Interviewer: We start with a 67-residue minibinder against an anti-sigma factor antagonist from Geodermatophilaceae.

The target is: METVHGRAEGDGFTLVTDEDDDGELVARVSGTLDASHGPQLHQALLGALRQAPTRLVVDLSGVEYFGSAGVTALVWLSQHPEAAGKHVRVVATSRIVTGPLELTGLLQRLDVTGMPAESRPPTDPTGPAVPPSA

The starting binder is: MVRRSFGDYVVFAFLERPKGRNYVSLLFRDKRTGELYVGPYIERVNNPNPPSDAELRRWLREWLARR

How does it sit?

Designer: It lays four strands across the target's helices and loops. Binder Phe14, Leu27, Leu36 and Val38 cover the target helix that carries Ser68, Val71, Thr72 and Val75. To one side, binder Glu16 hydrogen-bonds to target Ala35, Tyr65 and Ser68. To the other, binder Met1, Arg3 and Phe12 meet the target around Leu103 and Thr104. All structures and binding effects here are computed, not measured.

Interviewer: How does P18H rate: helpful, harmful or neutral?

Designer: Harmful, by prediction. The binder's loop proline rests on target Ser36. Histidine keeps that contact and adds target Asp34, but may leave the loop less rigid. The start remains our baseline, the design to beat.

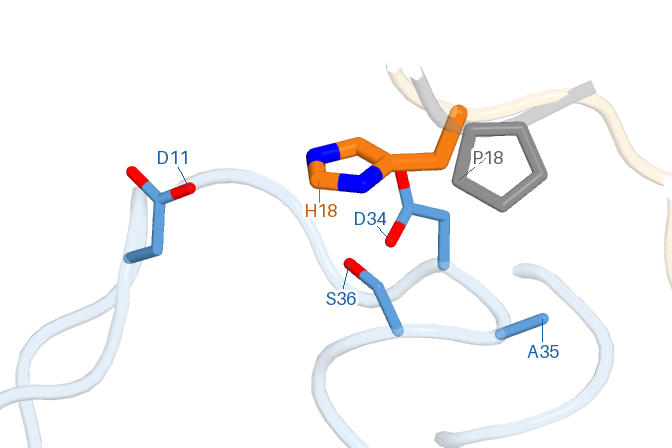
P18H, with the old side chain gray, the new one orange, and target Asp11, Asp34, Ala35 and Ser36 blue. These views use one predicted model apiece and draw its polar contacts as dashes; only those that persist from model to model count as bonds in the text.

Interviewer: What is the net effect of G7D/P18V?

Designer: None is predicted, so neither change is kept. Binder position 7 has no stable contact either way, and valine takes over proline's contact with target Ser36.

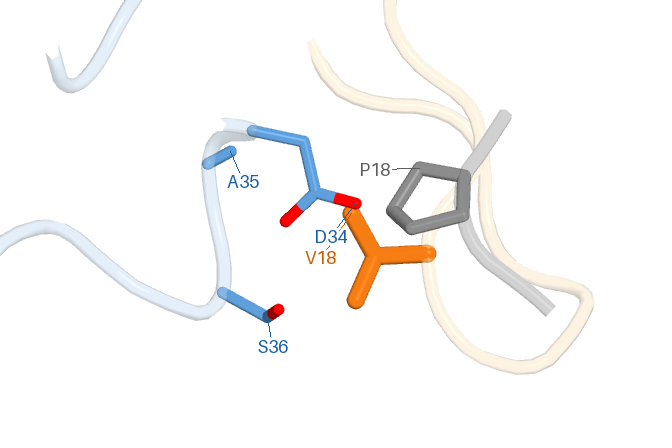
P18V beside target Asp34, Ala35 and Ser36.

Interviewer: Would E16Y/L36T disrupt binding?

Designer: Yes, severely in the prediction, and the binder cannot be placed reliably. Tyrosine probably cannot reproduce glutamate's hydrogen bonds, and threonine offers less nonpolar surface to target Val75 and Leu106. Either could be responsible.

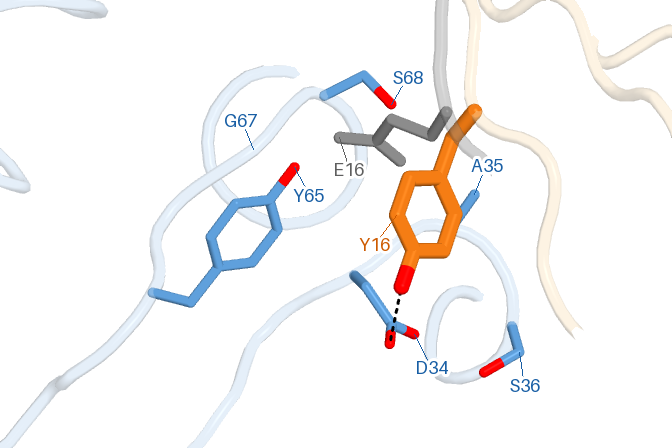
E16Y among target Asp34, Ala35, Tyr65 and Ser68.

Interviewer: True or false: F14T strengthens binding.

Designer: False; predicted binding is far weaker, with no dependable pose. The binder's second-strand phenylalanine covers target Gly67, Ser68 and Val71, a surface that threonine is probably too small to span.

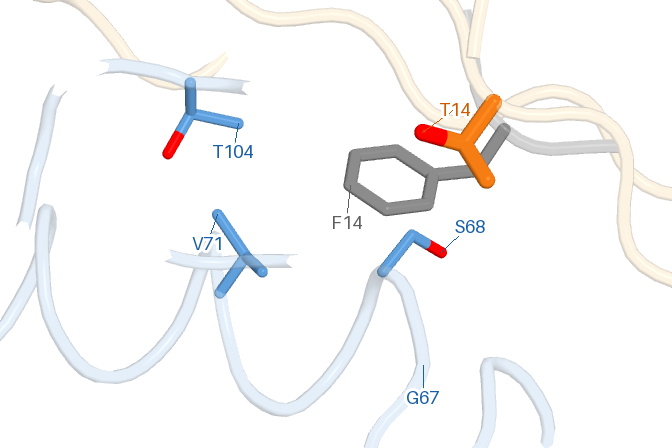
F14T with target Gly67, Ser68, Val71 and Thr104.

Interviewer: Is E16N better than the baseline, worse or the same?

Designer: Far worse, as modelled, and its placement is uncertain. Asparagine is shorter and uncharged, so it likely cannot match glutamate's bonds to the backbone of target Ala35 and Ser68.

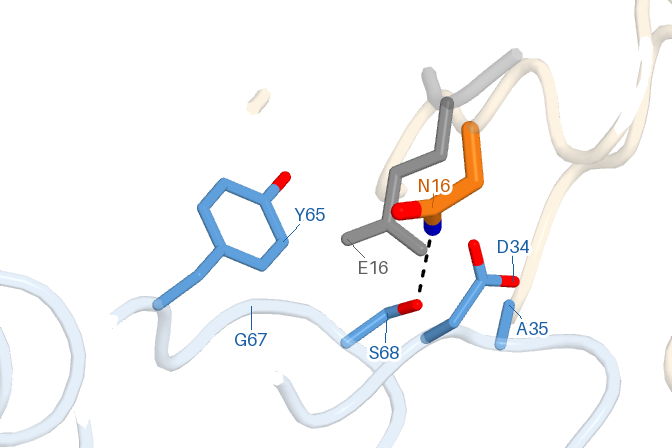
E16N near target Asp34, Ala35, Tyr65 and Ser68.

Interviewer: Does L27Q help, hurt or do neither?

Designer: It hurts predicted binding. On the binder's third strand, leucine lies against target Val71 and Thr72. Glutamine hydrogen-bonds to that threonine, but binder Ser25 loses its bond to target Ser68. The new bond may not repay the cost of burying an amide.

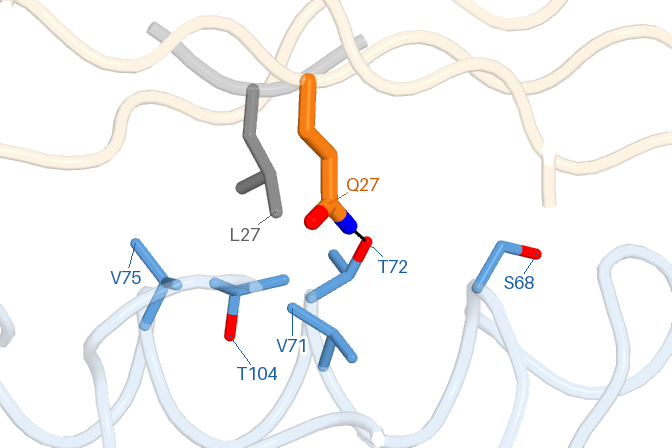
L27Q facing target Ser68, Val71 and Thr72.

Interviewer: What does S25V do to binding overall?

Designer: It brings a large predicted gain and becomes the baseline. This third-strand position trades a hydrogen bond to target Ser68 for packing against it. Binder Tyr23 also meets target Ala35, and binder Tyr41 bonds to target Thr72. A nonpolar side chain may be easier to bury here than a hydroxyl.

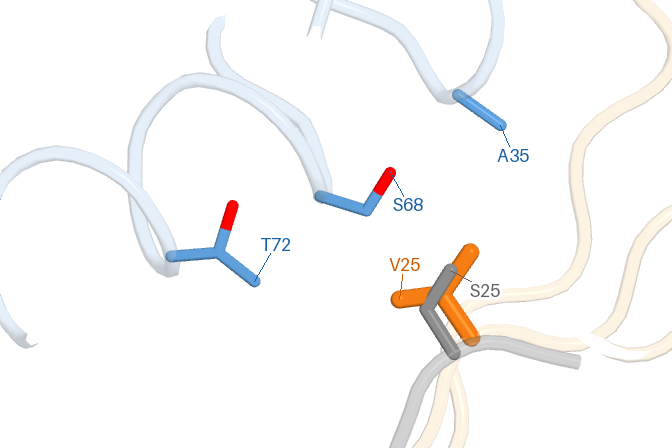
S25V with target Ala35, Ser68 and Thr72.

Interviewer: Would F14H disturb the interface?

Designer: Yes, modelled binding falls sharply, and no trustworthy pose emerges. Histidine keeps a ring but is smaller and more polar, which suggests that the patch around target Gly67 and Val71 needs hydrophobic cover.

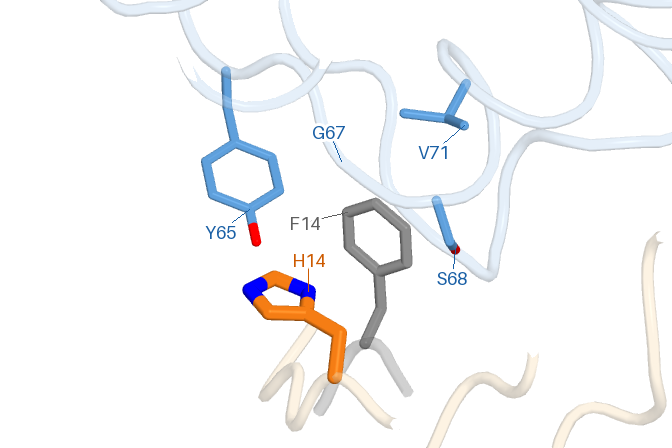
F14H beside target Tyr65, Gly67, Ser68 and Val71.

Interviewer: Is it true that P18I/I42V improves binding?

Designer: No, it is predicted to weaken it. Isoleucine in the loop touches target Asp34, Ala35 and Ser36, but binder Lys19 loses its salt bridge to target Asp11, which may outweigh that. Binder position 42 makes no lasting contact, though its change could still contribute.

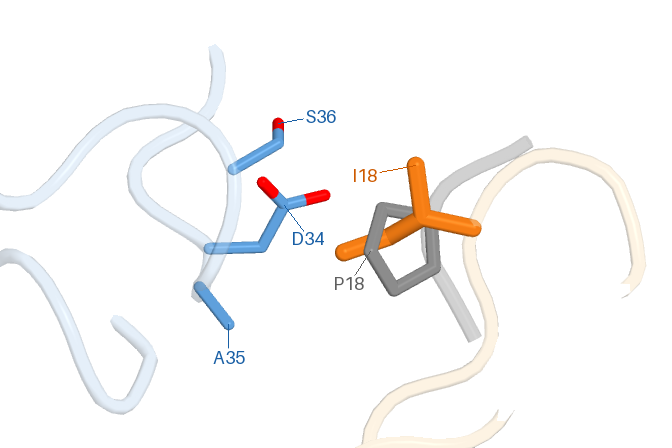
P18I next to target Asp34, Ala35 and Ser36.

Interviewer: How does F12I/Y23I compare with the baseline?

Designer: It is computed to bind better, and both changes carry forward. The isoleucines keep the rings' contacts, binder position 12 with target Thr104 and position 23 with target Ala35. Binder Arg3 gains a hold on target Leu103 and binder Phe14 reaches target Thr104, while binder Leu27 eases off target Thr72. Smaller side chains may let the sheet settle, but neither change can take sole credit.

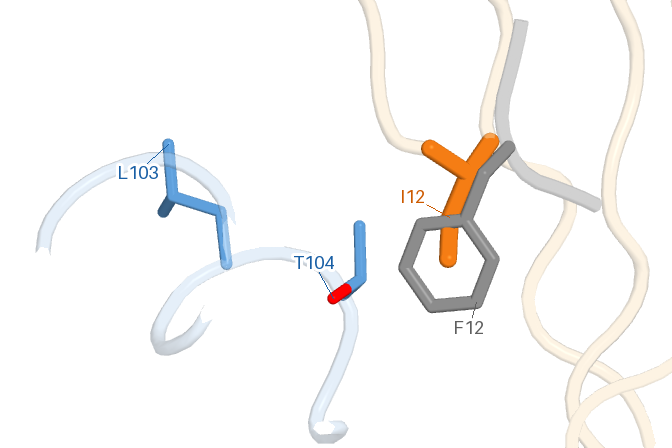
F12I with target Leu103 and Thr104.

Interviewer: How would you rate V38Y/I42S?

Designer: Very harmful to predicted binding. The fourth-strand valine sits against target Thr72, Val75 and Trp76. Tyrosine keeps those contacts and adds bonds to the target backbone, while binder Phe14 leaves target Thr104. The contacts hardly explain so large a loss. Tyrosine may crowd the helix, or serine may weaken the binder's strand.

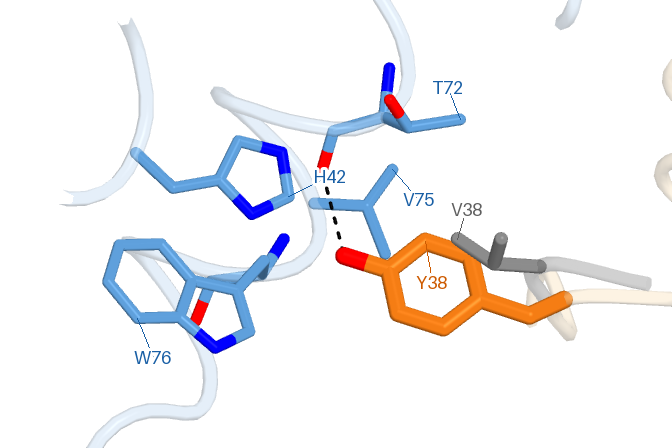
V38Y among target His42, Thr72, Val75 and Trp76.

Interviewer: What is the net result of R3V/E16H?

Designer: A large predicted loss. Valine gives up arginine's contact with target Leu103, and histidine merely rests on target Ala35, without glutamate's hydrogen bonds. The binder shifts, and its Lys19 and Ile23 lose their partners too.

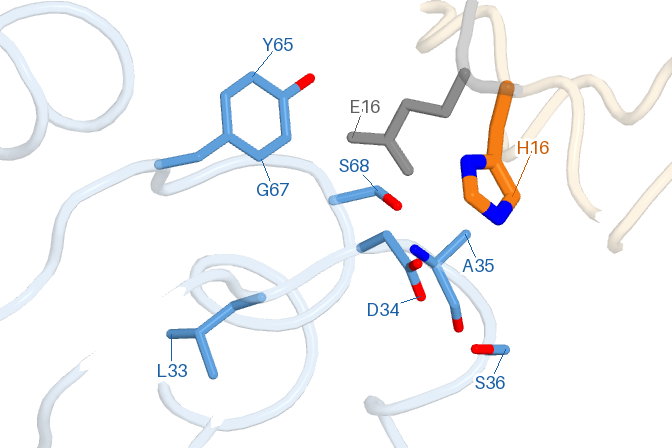
E16H near target Asp34, Ala35, Tyr65 and Ser68.

Interviewer: Would L27F/Y41Q disrupt binding?

Designer: No, it enhances predicted binding and becomes the baseline. Binder Leu27 only grazes target Val71 and Thr72, whereas phenylalanine presses on both and on target Ser68. Binder Gln41 largely gives up tyrosine's contact with target Ala35. The new ring plausibly fills a gap, although its effect is not isolated.

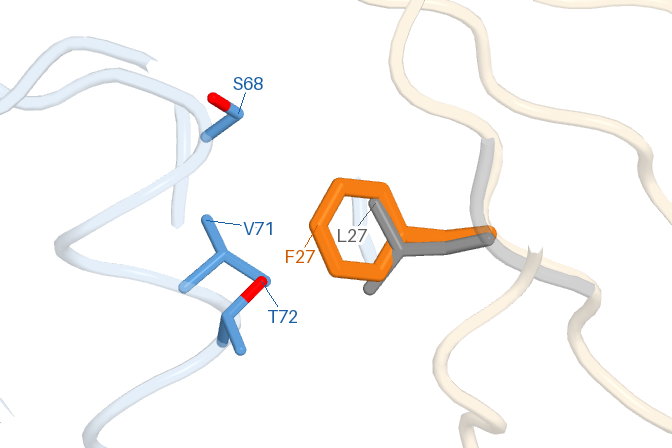
L27F facing target Ser68, Val71 and Thr72.

Interviewer: True or false: R3L/I23L tightens binding.

Designer: False; modelled binding is essentially unchanged, so the baseline stays. Binder Leu3 lies against target Leu103 without arginine's backbone bond, and binder Leu23 just brushes target Ala35. That bond appears dispensable.

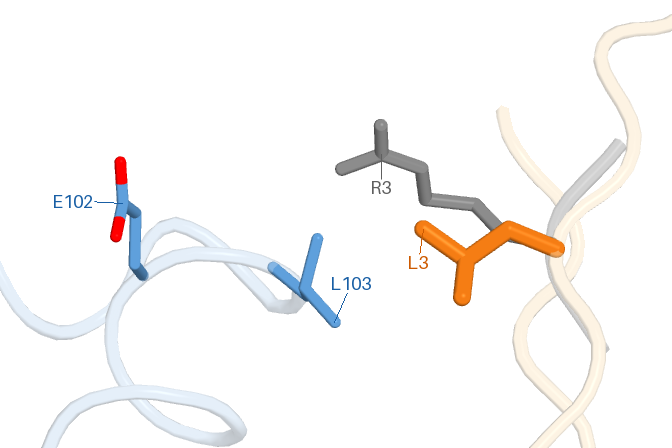
R3L beside target Glu102 and Leu103.

Interviewer: Is M1L/R3M better, worse or the same?

Designer: About the same in the prediction, and it is not kept. Both new side chains contact target Leu103. Losing the contact with target Pro100 and arginine's hydrogen bond seems to cost little.

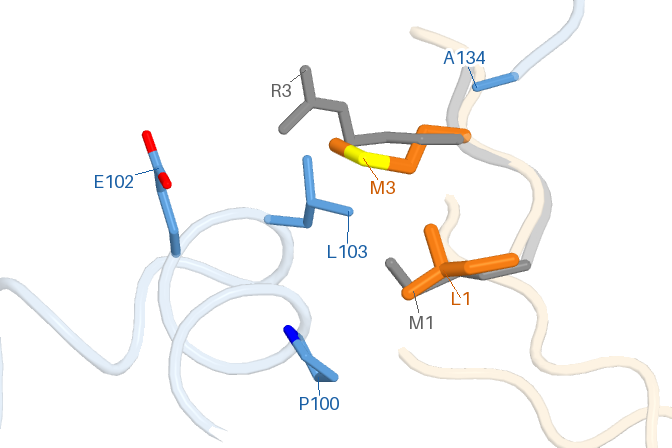
M1L/R3M with target Pro100, Glu102 and Leu103.

Interviewer: Does R3V/L36F help, hurt or leave things alone?

Designer: It is expected to hurt badly. Valine still touches target Leu103, and phenylalanine keeps leucine's contacts while adding target Gln79 and Arg109. However, binder Thr33 loses its backbone bond to that arginine, and binder Phe14 leaves target Thr104. The ring may be too bulky for the fourth strand, but valine could share the blame.

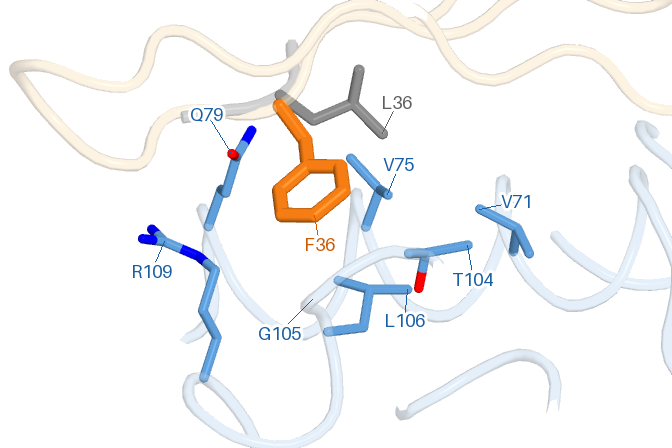
L36F among target Val75, Gln79, Thr104, Leu106 and Arg109.

Interviewer: What is the overall effect of M1I/E35R?

Designer: A net loss in computed binding, which the contacts do not explain. Isoleucine meets target Pro100 and Leu103 as methionine does. Binder position 35 still only skims target Gln79 and Arg109, though its new positive charge might repel that arginine.

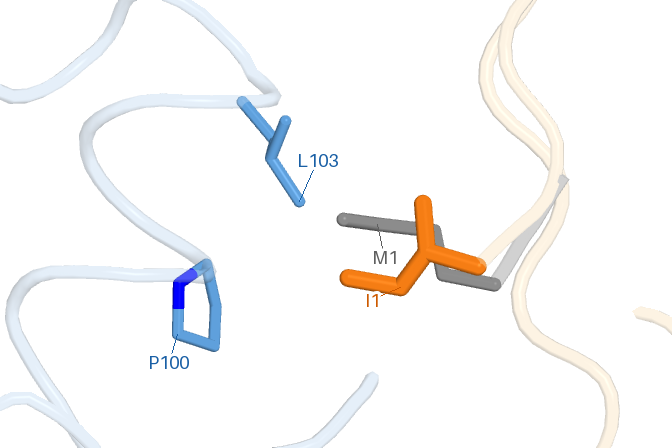
M1I next to target Pro100 and Leu103.

Interviewer: Would I12L upset binding?

Designer: No, predicted binding looks undisturbed, and isoleucine stays. Leucine on the second strand touches target Leu103 as well as Thr104, while binder Phe14 loses that threonine, perhaps an even trade.

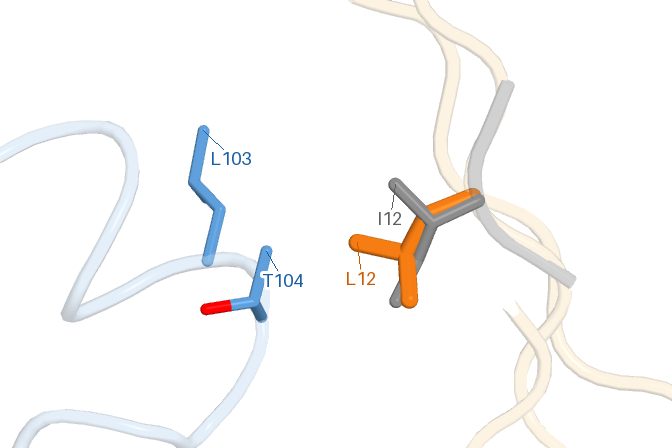
I12L beside target Leu103 and Thr104.

Interviewer: True or false: V25A strengthens binding.

Designer: False; the prediction is about level, and valine stays. Alanine scarcely reaches target Ser68, so valine's earlier advantage over serine may owe more to removing the hydroxyl than to added packing.

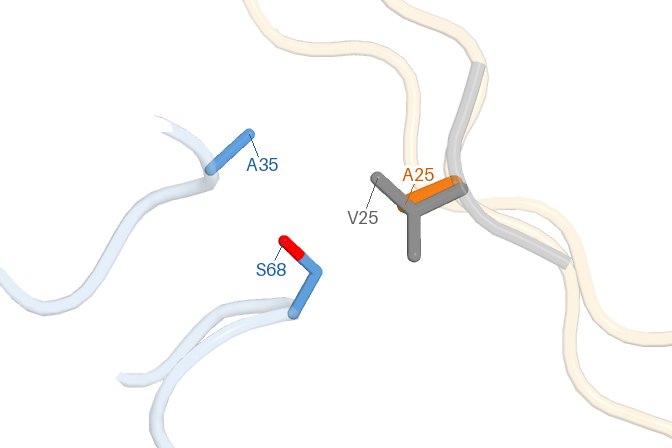
V25A with target Ala35 and Ser68.

Interviewer: Which design ranks best overall?

Designer: The one carrying F12I/Y23I/S25V/L27F/Y41Q, which has a confidently modelled interface and is predicted to bind far better than the start.

Its sequence is: MVRRSFGDYVVIAFLERPKGRNIVVLFFRDKRTGELYVGPQIERVNNPNPPSDAELRRWLREWLARR

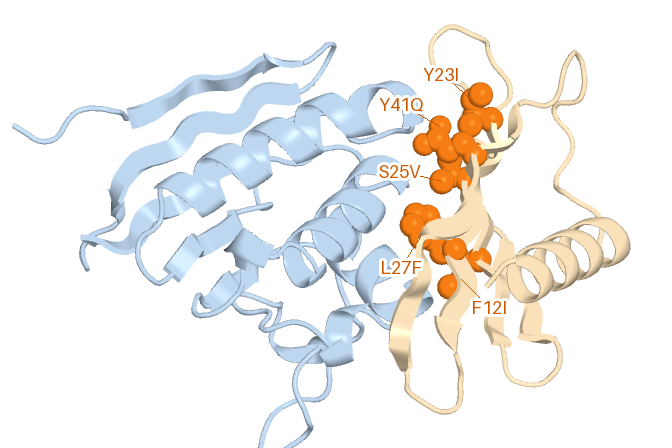
The whole final complex, with the target pale blue, the binder pale orange and the side chains that differ from the start as orange spheres.

Interviewer: So what does this target want from a binder?

Designer: The predictions favor hydrophobic cover over the target helix from Ser68 to Val75. On the binder, that means phenylalanine at 14, a small nonpolar residue at 25, and a larger one at 27, where phenylalanine does well alongside Gln41. Leu36 and Val38 continue that surface, and isoleucines at 12 and 23, taken together, outrank the aromatic pair. The key polar residue is binder Glu16, bonded to target Ala35, Tyr65 and Ser68; every design replacing it fares far worse.

The edge at target Leu103 is more tolerant, accepting arginine, leucine or methionine at binder position 3. Elsewhere on the binder, the predictions disfavor threonine or histidine at 14, serine at 25, glutamine at 27 and histidine at 18. Aromatic rings at 36 and 38 also look risky despite their extra contacts, although that evidence comes only from paired changes.